Biochemist: The target is a STAS domain-containing protein from Cellulomonas: MTSLSAGDGAGLIRADHAAPHRLVMSGEVDLAVVSTLRRELGVDDDPVRLAQALDGVDEVDMTEVTFADSSALGVIGALVLARQRAGVAPLRVVGAGMPVRSVLEISGMAAFLDLR

The starting minibinder is: RRRRRIRSITLLPTKIGDDDDDGRSTYAFFATVTYVDEDGNDDDLEQELVLVEIEYDDPDDPGVIYKKEYDDDDDYDDDADAAVRAAALEFLSQ

Folding the sequences together gives this model.
């Protein structure tokens, strides 16, 4: 292993401390990244519990995402489900690239989102 | 009394945990269920996002844990749950 940049595609999900209502995703977001988020939040792999731990998030920023698989989109799904049940405005998703937007459209999830 | 029927189900399957020591995998299926009025007269289609969780270990002895999140005030819709569960199990059997 020659450098830390061997994980340059490594993903991250974090809350913006200056704007805690935003969840920021970057890099390659997959099951390992989502599992890390769950561990940091102290939740198991139940999507309902994840959404409860992220209560207050109304926006997901994907501008820096280079890859997202179904595990990453599952985070979005968990937030959408919680918001739909609470009867509040749709989750905003900002900066999703064409591949992510396509999956959200094909899966039908885009109907529950404010895609920007 | 049900006044709507399912037009379509679209799945987003996701594996939500690593295989456990027993080899089991847990999947979450976010399903967009599209309904149509029972009479078919509405121009607006109703859509609902449903979550089904399935614990699956192998084709010979599949275990299933069904988990669905309804809000506290809505009626339970057995037909939608059954349809989503069946679609998810069909996906896993491939």
């Amino acid at each position: 292993m020659t450098s830390l940049s061997a994980g340059d595609g490594a993903g991250l999900i974090r809350a913006d401390h200056a704007a805690p209502h935003r969840l920021v995703m970057s890099g390659e977001v997959d099951l390992a990244v989502v599992s890390t988020l769950r561990r940091e939040l102290g939740v198991d792999d139940d999507p309902v519990r994840l959404a409860q731990a992220l209560d207050g998030v109304d926006e997901v920023d994907m501008t820096e995402v280079t890859f997202a698989d179904s595990s990453a989109l599952g985070v979005i799904g968990a937030l959408v489900l919680a918001r739909q049940r609470a009867g509040v405005a749709p989750l905003r998703v900002v900066g999703a690239g064409m591949p992510v937007r396509s999956v959200l459209e094909i899966s039908g999830m885009a109907a529950f989102l404010d895609l920007r | 009394r049900r006044r709507r029927r399912i037009r379509s189900i679209t799945l987003l399957p996701t594996k939500i945990g690593d295989d456990d020591d027993d080899g089991r995998s847990t999947y979450a299926f976010f399903a967009t269920v599209t309904y149509v009025d029972e009479d078919g007269n509405d121009d607006d289609l109703e859509q609902e996002l449903v979550l089904v969780e399935i614990e699956y270990d192998d084709p010979d002895d599949p275990g299933v844990i069904y988990k669905k999140e309804y809000d506290d005030d809505d009626d339970y819709d057995d037909d939608a749950d059954a349809a989503v569960r069946a679609a998810a199990l069909e996906f896993l059997s491939q």

Structural biologist: Every structure and effect on binding here is computed, not measured.

Biochemist: The first round is Thr14Val, in the binder's first strand, where threonine rests against target Ser70. Which direction does binding move?

Structural biologist: Upward, by prediction, making this the baseline. Valine keeps Ser70 and adds target Gly74, probably because a small nonpolar group suits that helix surface. Binder Leu49 gains target Met109, while binder Lys15 loses its backbone hydrogen bond to target Ser71.

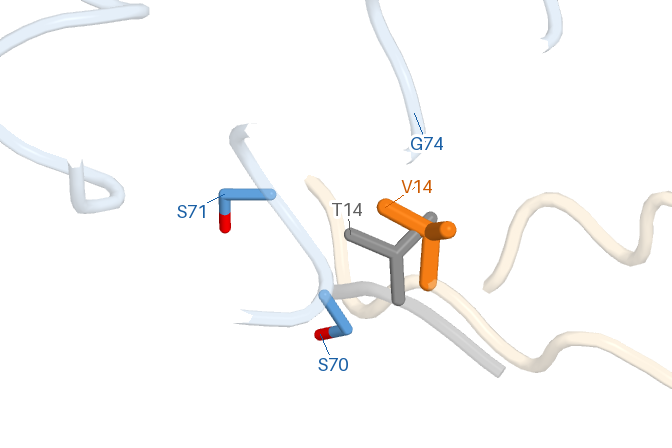
Thr14Val, with the old side chain gray, the new one orange, and target Ser70, Ser71 and Gly74 blue. These views use one predicted model apiece and draw its polar contacts as dashes; some don't hold up in repeat predictions, and the text doesn't count them.

Biochemist: Next is Leu51Pro/Glu53Ala/Val64Ile. In strand three, Leu51 touches target Pro47 and Leu81, and Glu53 sits near the like-charged target Asp46; loop residue Val64 has no steady contact. Predict the consequence for engagement.

Structural biologist: Probably far weaker engagement, with no reliable placement on the target. Proline may disrupt the strand, though the swaps aren't separated.

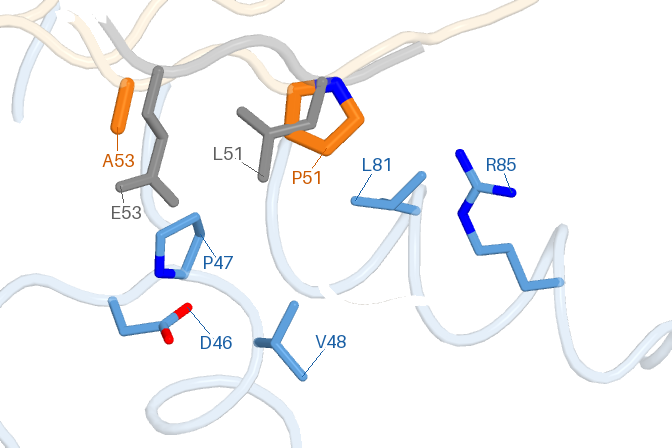
Leu51Pro/Glu53Ala near target Asp46, Pro47 and Leu81.

Biochemist: Suppose someone swaps in Ile16Leu/Gln47Arg. Loop residue Ile16 touches target Asp45, and strand-three Gln47 touches target Phe112. Is that an upgrade?

Structural biologist: Yes, a predicted upgrade, and both carry forward. Leucine keeps Asp45 and reaches target Pro47, while arginine stays against Phe112. Leucine's shape may fit better, but either swap could be responsible.

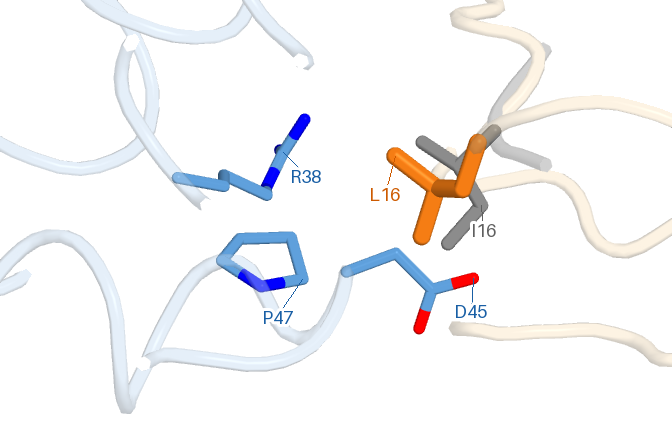
Ile16Leu near target Arg38, Asp45 and Pro47.

Biochemist: Now Leu16Arg/Glu48Tyr/Leu49Tyr replaces that leucine and two strand-three residues. Glu48 grazes target Gln84 and Phe112; Leu49 nestles among target Val80, Leu81, Met109 and Phe112, with a backbone hydrogen bond to Gln84. Where does binding go?

Structural biologist: Sharply downward in the prediction, leaving no convincing complex. Tyrosine may crowd Leu49's hydrophobic site, though all three swaps are suspects.

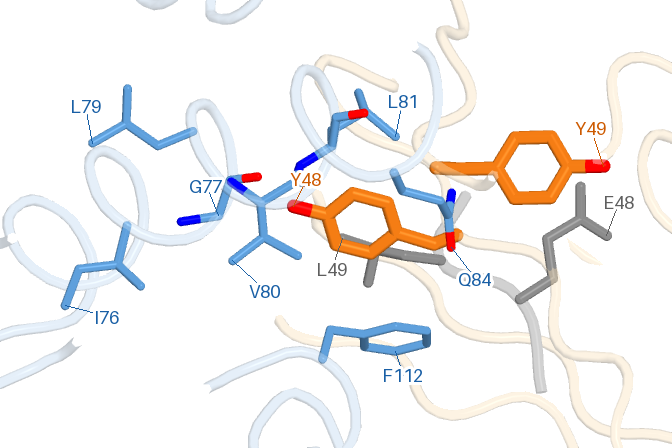
Glu48Tyr/Leu49Tyr overlaid on the earlier pose, near target Val80, Leu81, Gln84 and Phe112.

Biochemist: What do you predict for Leu49Asn alone, in that same site?

Structural biologist: Probably much weaker engagement. The binder finds no dependable position, plausibly because a polar amide cannot replace leucine's hydrophobic packing.

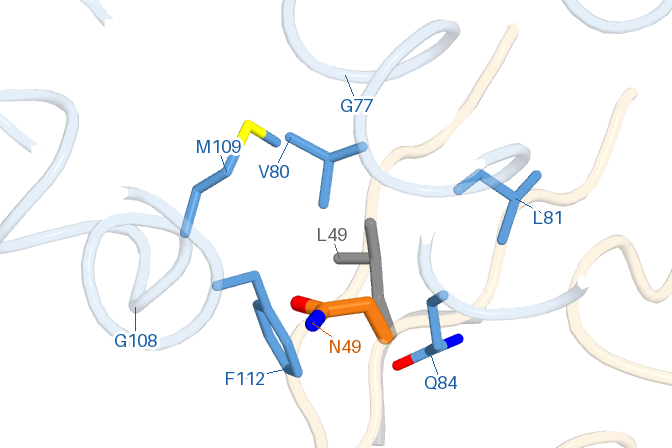
Leu49Asn overlaid on the earlier pose, near target Val80, Leu81, Met109 and Phe112.

Biochemist: Take Val14Leu/Arg47Tyr. Valine touches target Ser70 and Gly74, and arginine touches target Phe112. Would that be an upgrade?

Structural biologist: No, a large predicted downgrade, with no trustworthy arrangement. Leucine may be too long so close to the helix, but tyrosine could equally be at fault.

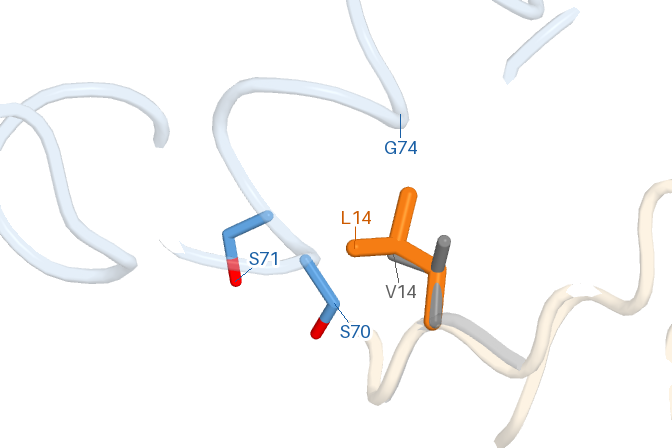
Val14Leu overlaid on the earlier pose, beside target Ser70, Ser71 and Gly74.

Biochemist: Thr32Tyr replaces a strand-two threonine that hydrogen-bonds to the target backbone at Ser107 and Gly108 and lies against Gly108 and Phe112. Which way does binding move?

Structural biologist: Steeply downward, as modelled, and the placement becomes uncertain. Tyrosine's hydroxyl probably sits too far out to make those bonds.

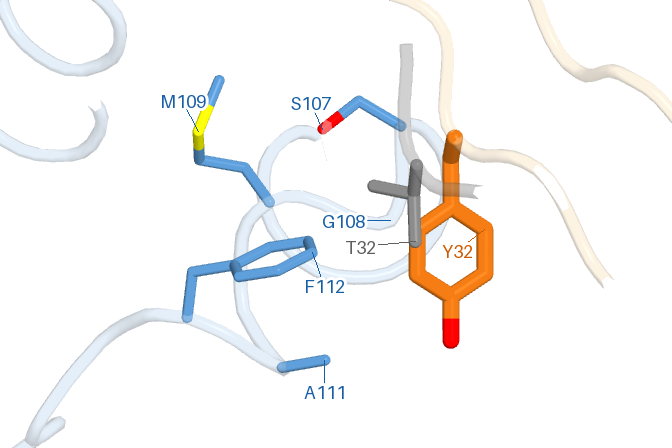
Thr32Tyr near target Ser107, Gly108 and Phe112.

Biochemist: This round is Pro13Ala/Arg47Lys/Leu51Met. Strand-one Pro13 brushes target Ser70, Arg47 meets target Phe112, and Leu51 meets target Pro47 and Leu81. Your prediction?

Structural biologist: Probably stronger engagement, and all three join the baseline. Alanine makes a backbone hydrogen bond to Ser70, lysine adds target Ala111, and methionine keeps leucine's partners. Restoring the backbone NH that proline lacks may help, though no swap is isolated.

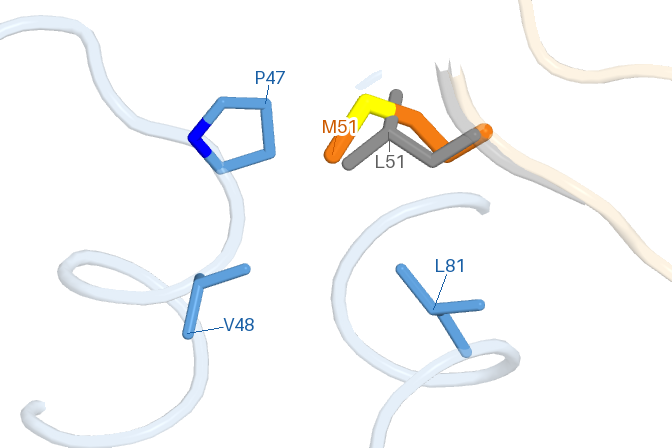
Leu51Met near target Pro47, Val48 and Leu81.

Biochemist: Suppose Thr26His goes into strand two, where threonine has no lasting target contact. An upgrade?

Structural biologist: No, more of a wash in predicted binding, so the baseline stands. Histidine hydrogen-bonds to target Asp45, perhaps only repaying the cost of displacing water.

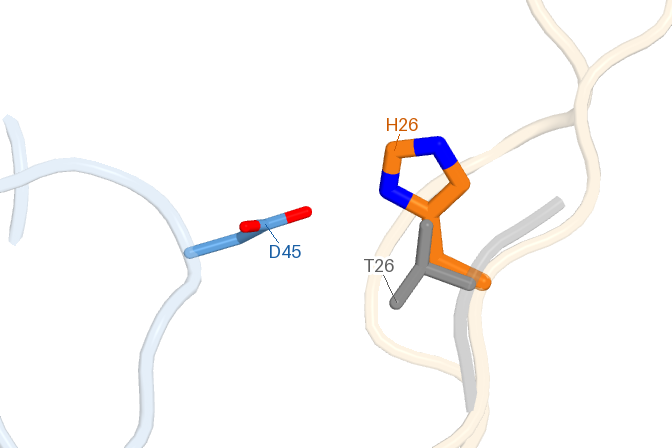
Thr26His beside target Asp45.

Biochemist: Phe30Leu changes a strand-two residue lying against target Pro47, Gly77, Ala78 and Met109. Which direction does binding take?

Structural biologist: Downward, by prediction. Leucine retains only Gly77 and Met109, suggesting that the broad ring covers this surface better. Elsewhere, binder Leu12 gains target Ser107 and binder Glu53 gains target Pro47, but binder Lys47 loses target Phe112.

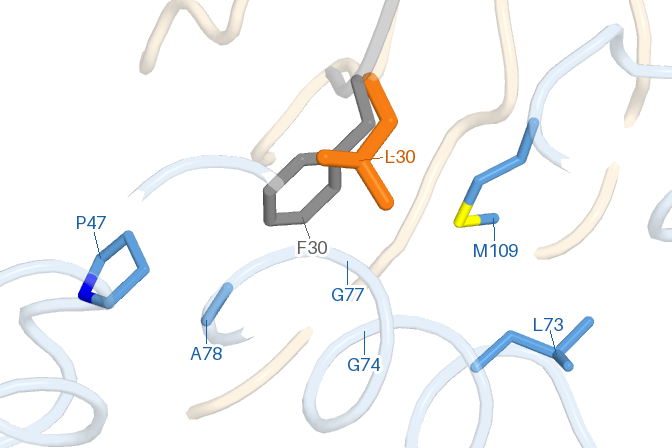
Phe30Leu near target Pro47, Gly77, Ala78 and Met109.

Biochemist: Predict the consequence of Glu48Met, where glutamate only skims target Gln84 and Phe112.

Structural biologist: Probably far weaker engagement. No credible complex emerges, which those faint contacts don't explain.

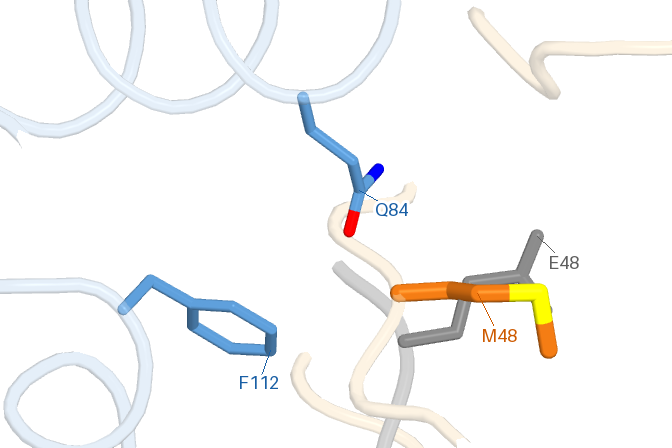
Glu48Met overlaid on the earlier pose, near target Gln84 and Phe112.

Biochemist: Consider Leu49Phe. Leucine currently touches target Val80, Leu81 and Phe112, with the backbone bond to Gln84. Is that an upgrade?

Structural biologist: No, a major downgrade in modelled binding. Phenylalanine keeps those contacts and adds target Gly77 and Met109, and binder Leu12 gains target Ser70. However, binder Thr10 loses target Ser107, and binder Lys47 loses target Ala111 and Phe112. The larger ring may prop neighbouring contacts apart.

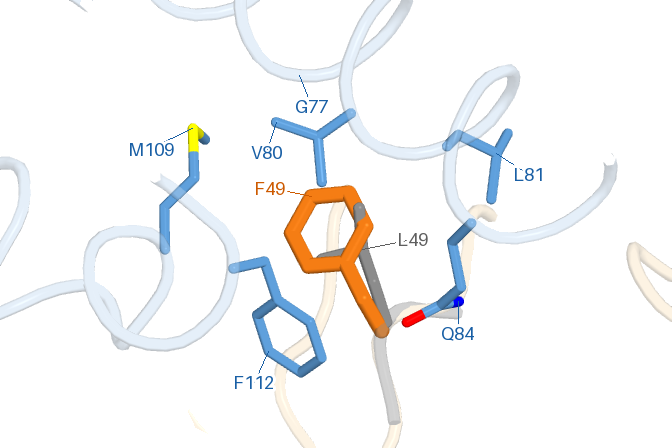
Leu49Phe among target Gly77, Val80, Leu81, Met109 and Phe112.

Biochemist: With Ala28Gln in strand two, where alanine hardly reaches target Pro47, where does binding move?

Structural biologist: Upward in the prediction, giving a new baseline. Glutamine hydrogen-bonds to the backbone of target Asp45. That polar reach apparently outweighs lost packing, as binder Val14 leaves target Gly74, and binder Leu16 and Phe30 leave Pro47.

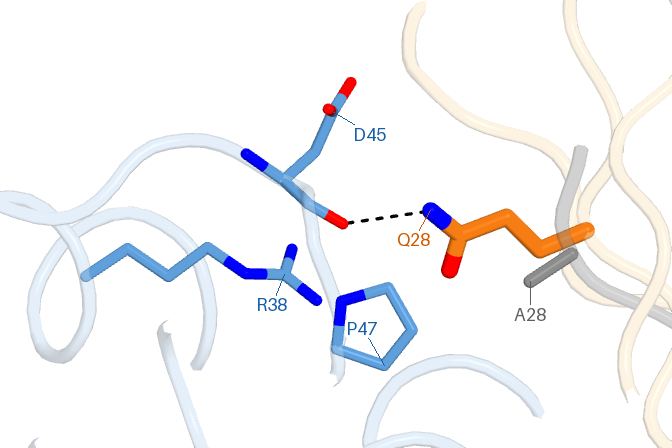
Ala28Gln near target Arg38, Asp45 and Pro47.

Biochemist: Next is Val64Ile/Lys67Val. Val64 now grazes target Ser70, and strand-four Lys67 has no steady partner on the target. What happens to engagement?

Structural biologist: It is predicted to weaken greatly. Neither new residue holds a target contact, so the interface offers no clear explanation.

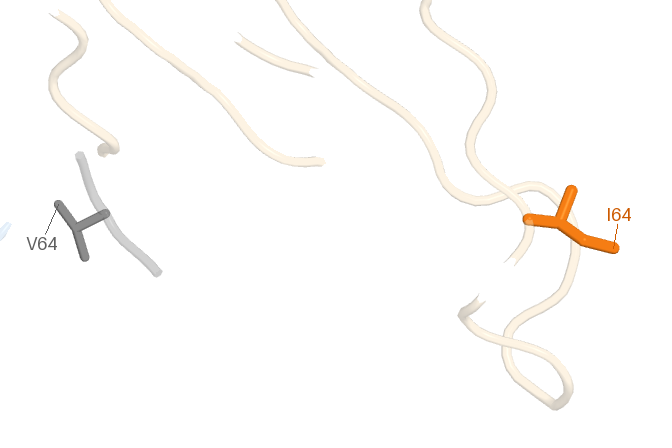
Val64Ile, with the old binder overlaid on the new pose and no target residue close enough to draw.

Biochemist: Suppose someone swaps in Glu48Phe, at the glutamate that brushes target Gln84 and Phe112. An upgrade?

Structural biologist: No, a large computed downgrade. Phenylalanine makes no stable target contact, and the binder shifts. As with methionine, losing the charge might affect the binder's own sheet, but that is conjecture.

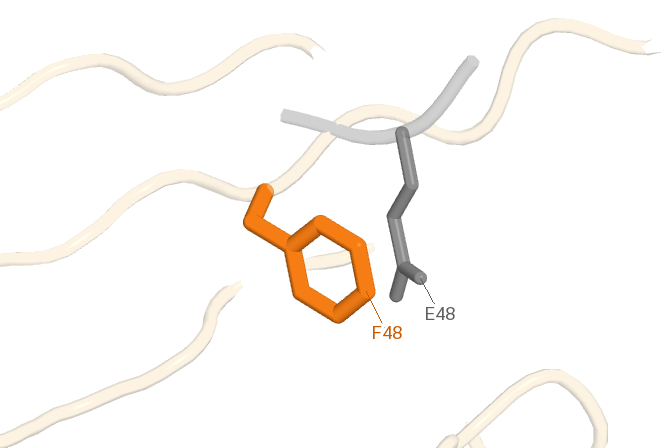
Glu48Phe, with the old binder overlaid on the new pose and no target residue in drawing range.

Biochemist: Lys15Arg/Glu48Phe pairs that swap with one in strand one, where lysine lightly touches target Leu31 and Ser71. Which way does binding go?

Structural biologist: Far below the baseline, by prediction, with no reliable placement. Glu48Phe could account for the drop, and arginine doesn't rescue it.

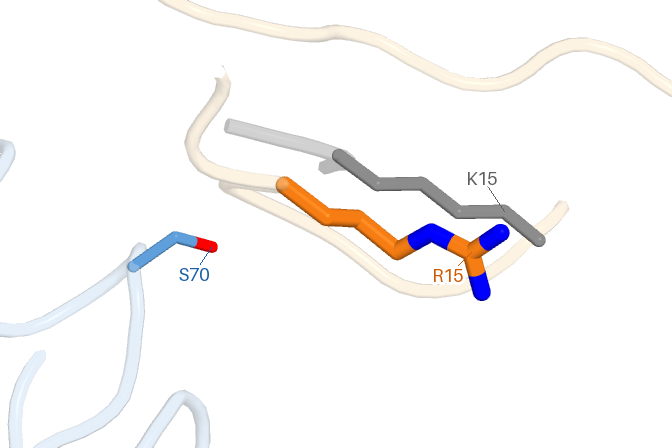
Lys15Arg overlaid on the earlier pose, near target Ser70.

Biochemist: Predict engagement for Leu16Glu/Ile65Val/Phe91Tyr. Leu16 touches target Asp45, strand-four Ile65 touches target Ser107, and Phe91, in the binder's helix, has no regular target contact.

Structural biologist: Probably much weaker. None of the new residues holds a contact, although binder Val14 and Phe30 regain target Gly74 and Pro47 respectively, and binder Lys15 forms a salt bridge with Asp45. Glutamate may repel Asp45, and valine may fall short of Ser107, but their effects aren't separable.

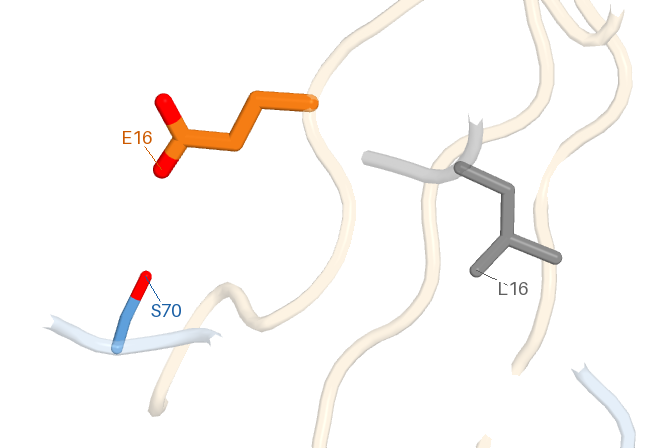
Leu16Glu with target Ser70, the old binder overlaid on the new pose.

Biochemist: Which design comes out best overall?

Structural biologist: The one carrying Pro13Ala/Thr14Val/Ile16Leu/Ala28Gln/Gln47Lys/Leu51Met, which has a confidently modelled interface and far better predicted binding than the start: RRRRRIRSITLLAVKLGDDDDDGRSTYQFFATVTYVDEDGNDDDLEKELVMVEIEYDDPDDPGVIYKKEYDDDDDYDDDADAAVRAAALEFLSQ

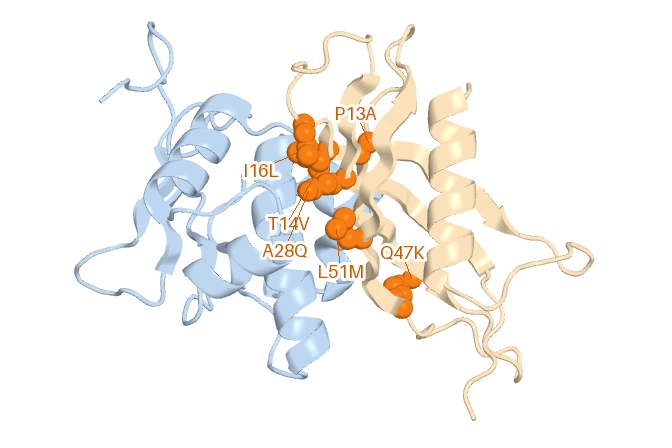
The final complex, with the target pale blue, the binder pale orange and side chains changed from the start as orange spheres.

Biochemist: So what does this target want from a binder?

Structural biologist: The predictions favor a sheet with closely fitted hydrophobic side chains. Binder position 49 suits leucine, against target Val80, Leu81 and Phe112, while position 30 prefers phenylalanine to leucine over target Gly74, Gly77 and Met109. Valine suits binder position 14, beside target Ser70. Binder Thr10, Leu12 and Ile65 gather around target Ser107, and binder Leu16, Lys47 and Met51 pack against target Asp45, Phe112 and Pro47 respectively.

They also favor polar groups of a length to reach the target backbone: binder Thr32 for Ser107 and Gly108, and binder Gln28 for Asp45. Binder Ala13 adds a backbone hydrogen bond to target Ser70.

On the binder, they disfavor asparagine or aromatic rings at 49, tyrosine at 32, and hydrophobic replacements for Glu48, despite its marginal contact. Proline at 51 and charges at 16 look risky too, though they appear only alongside other swaps.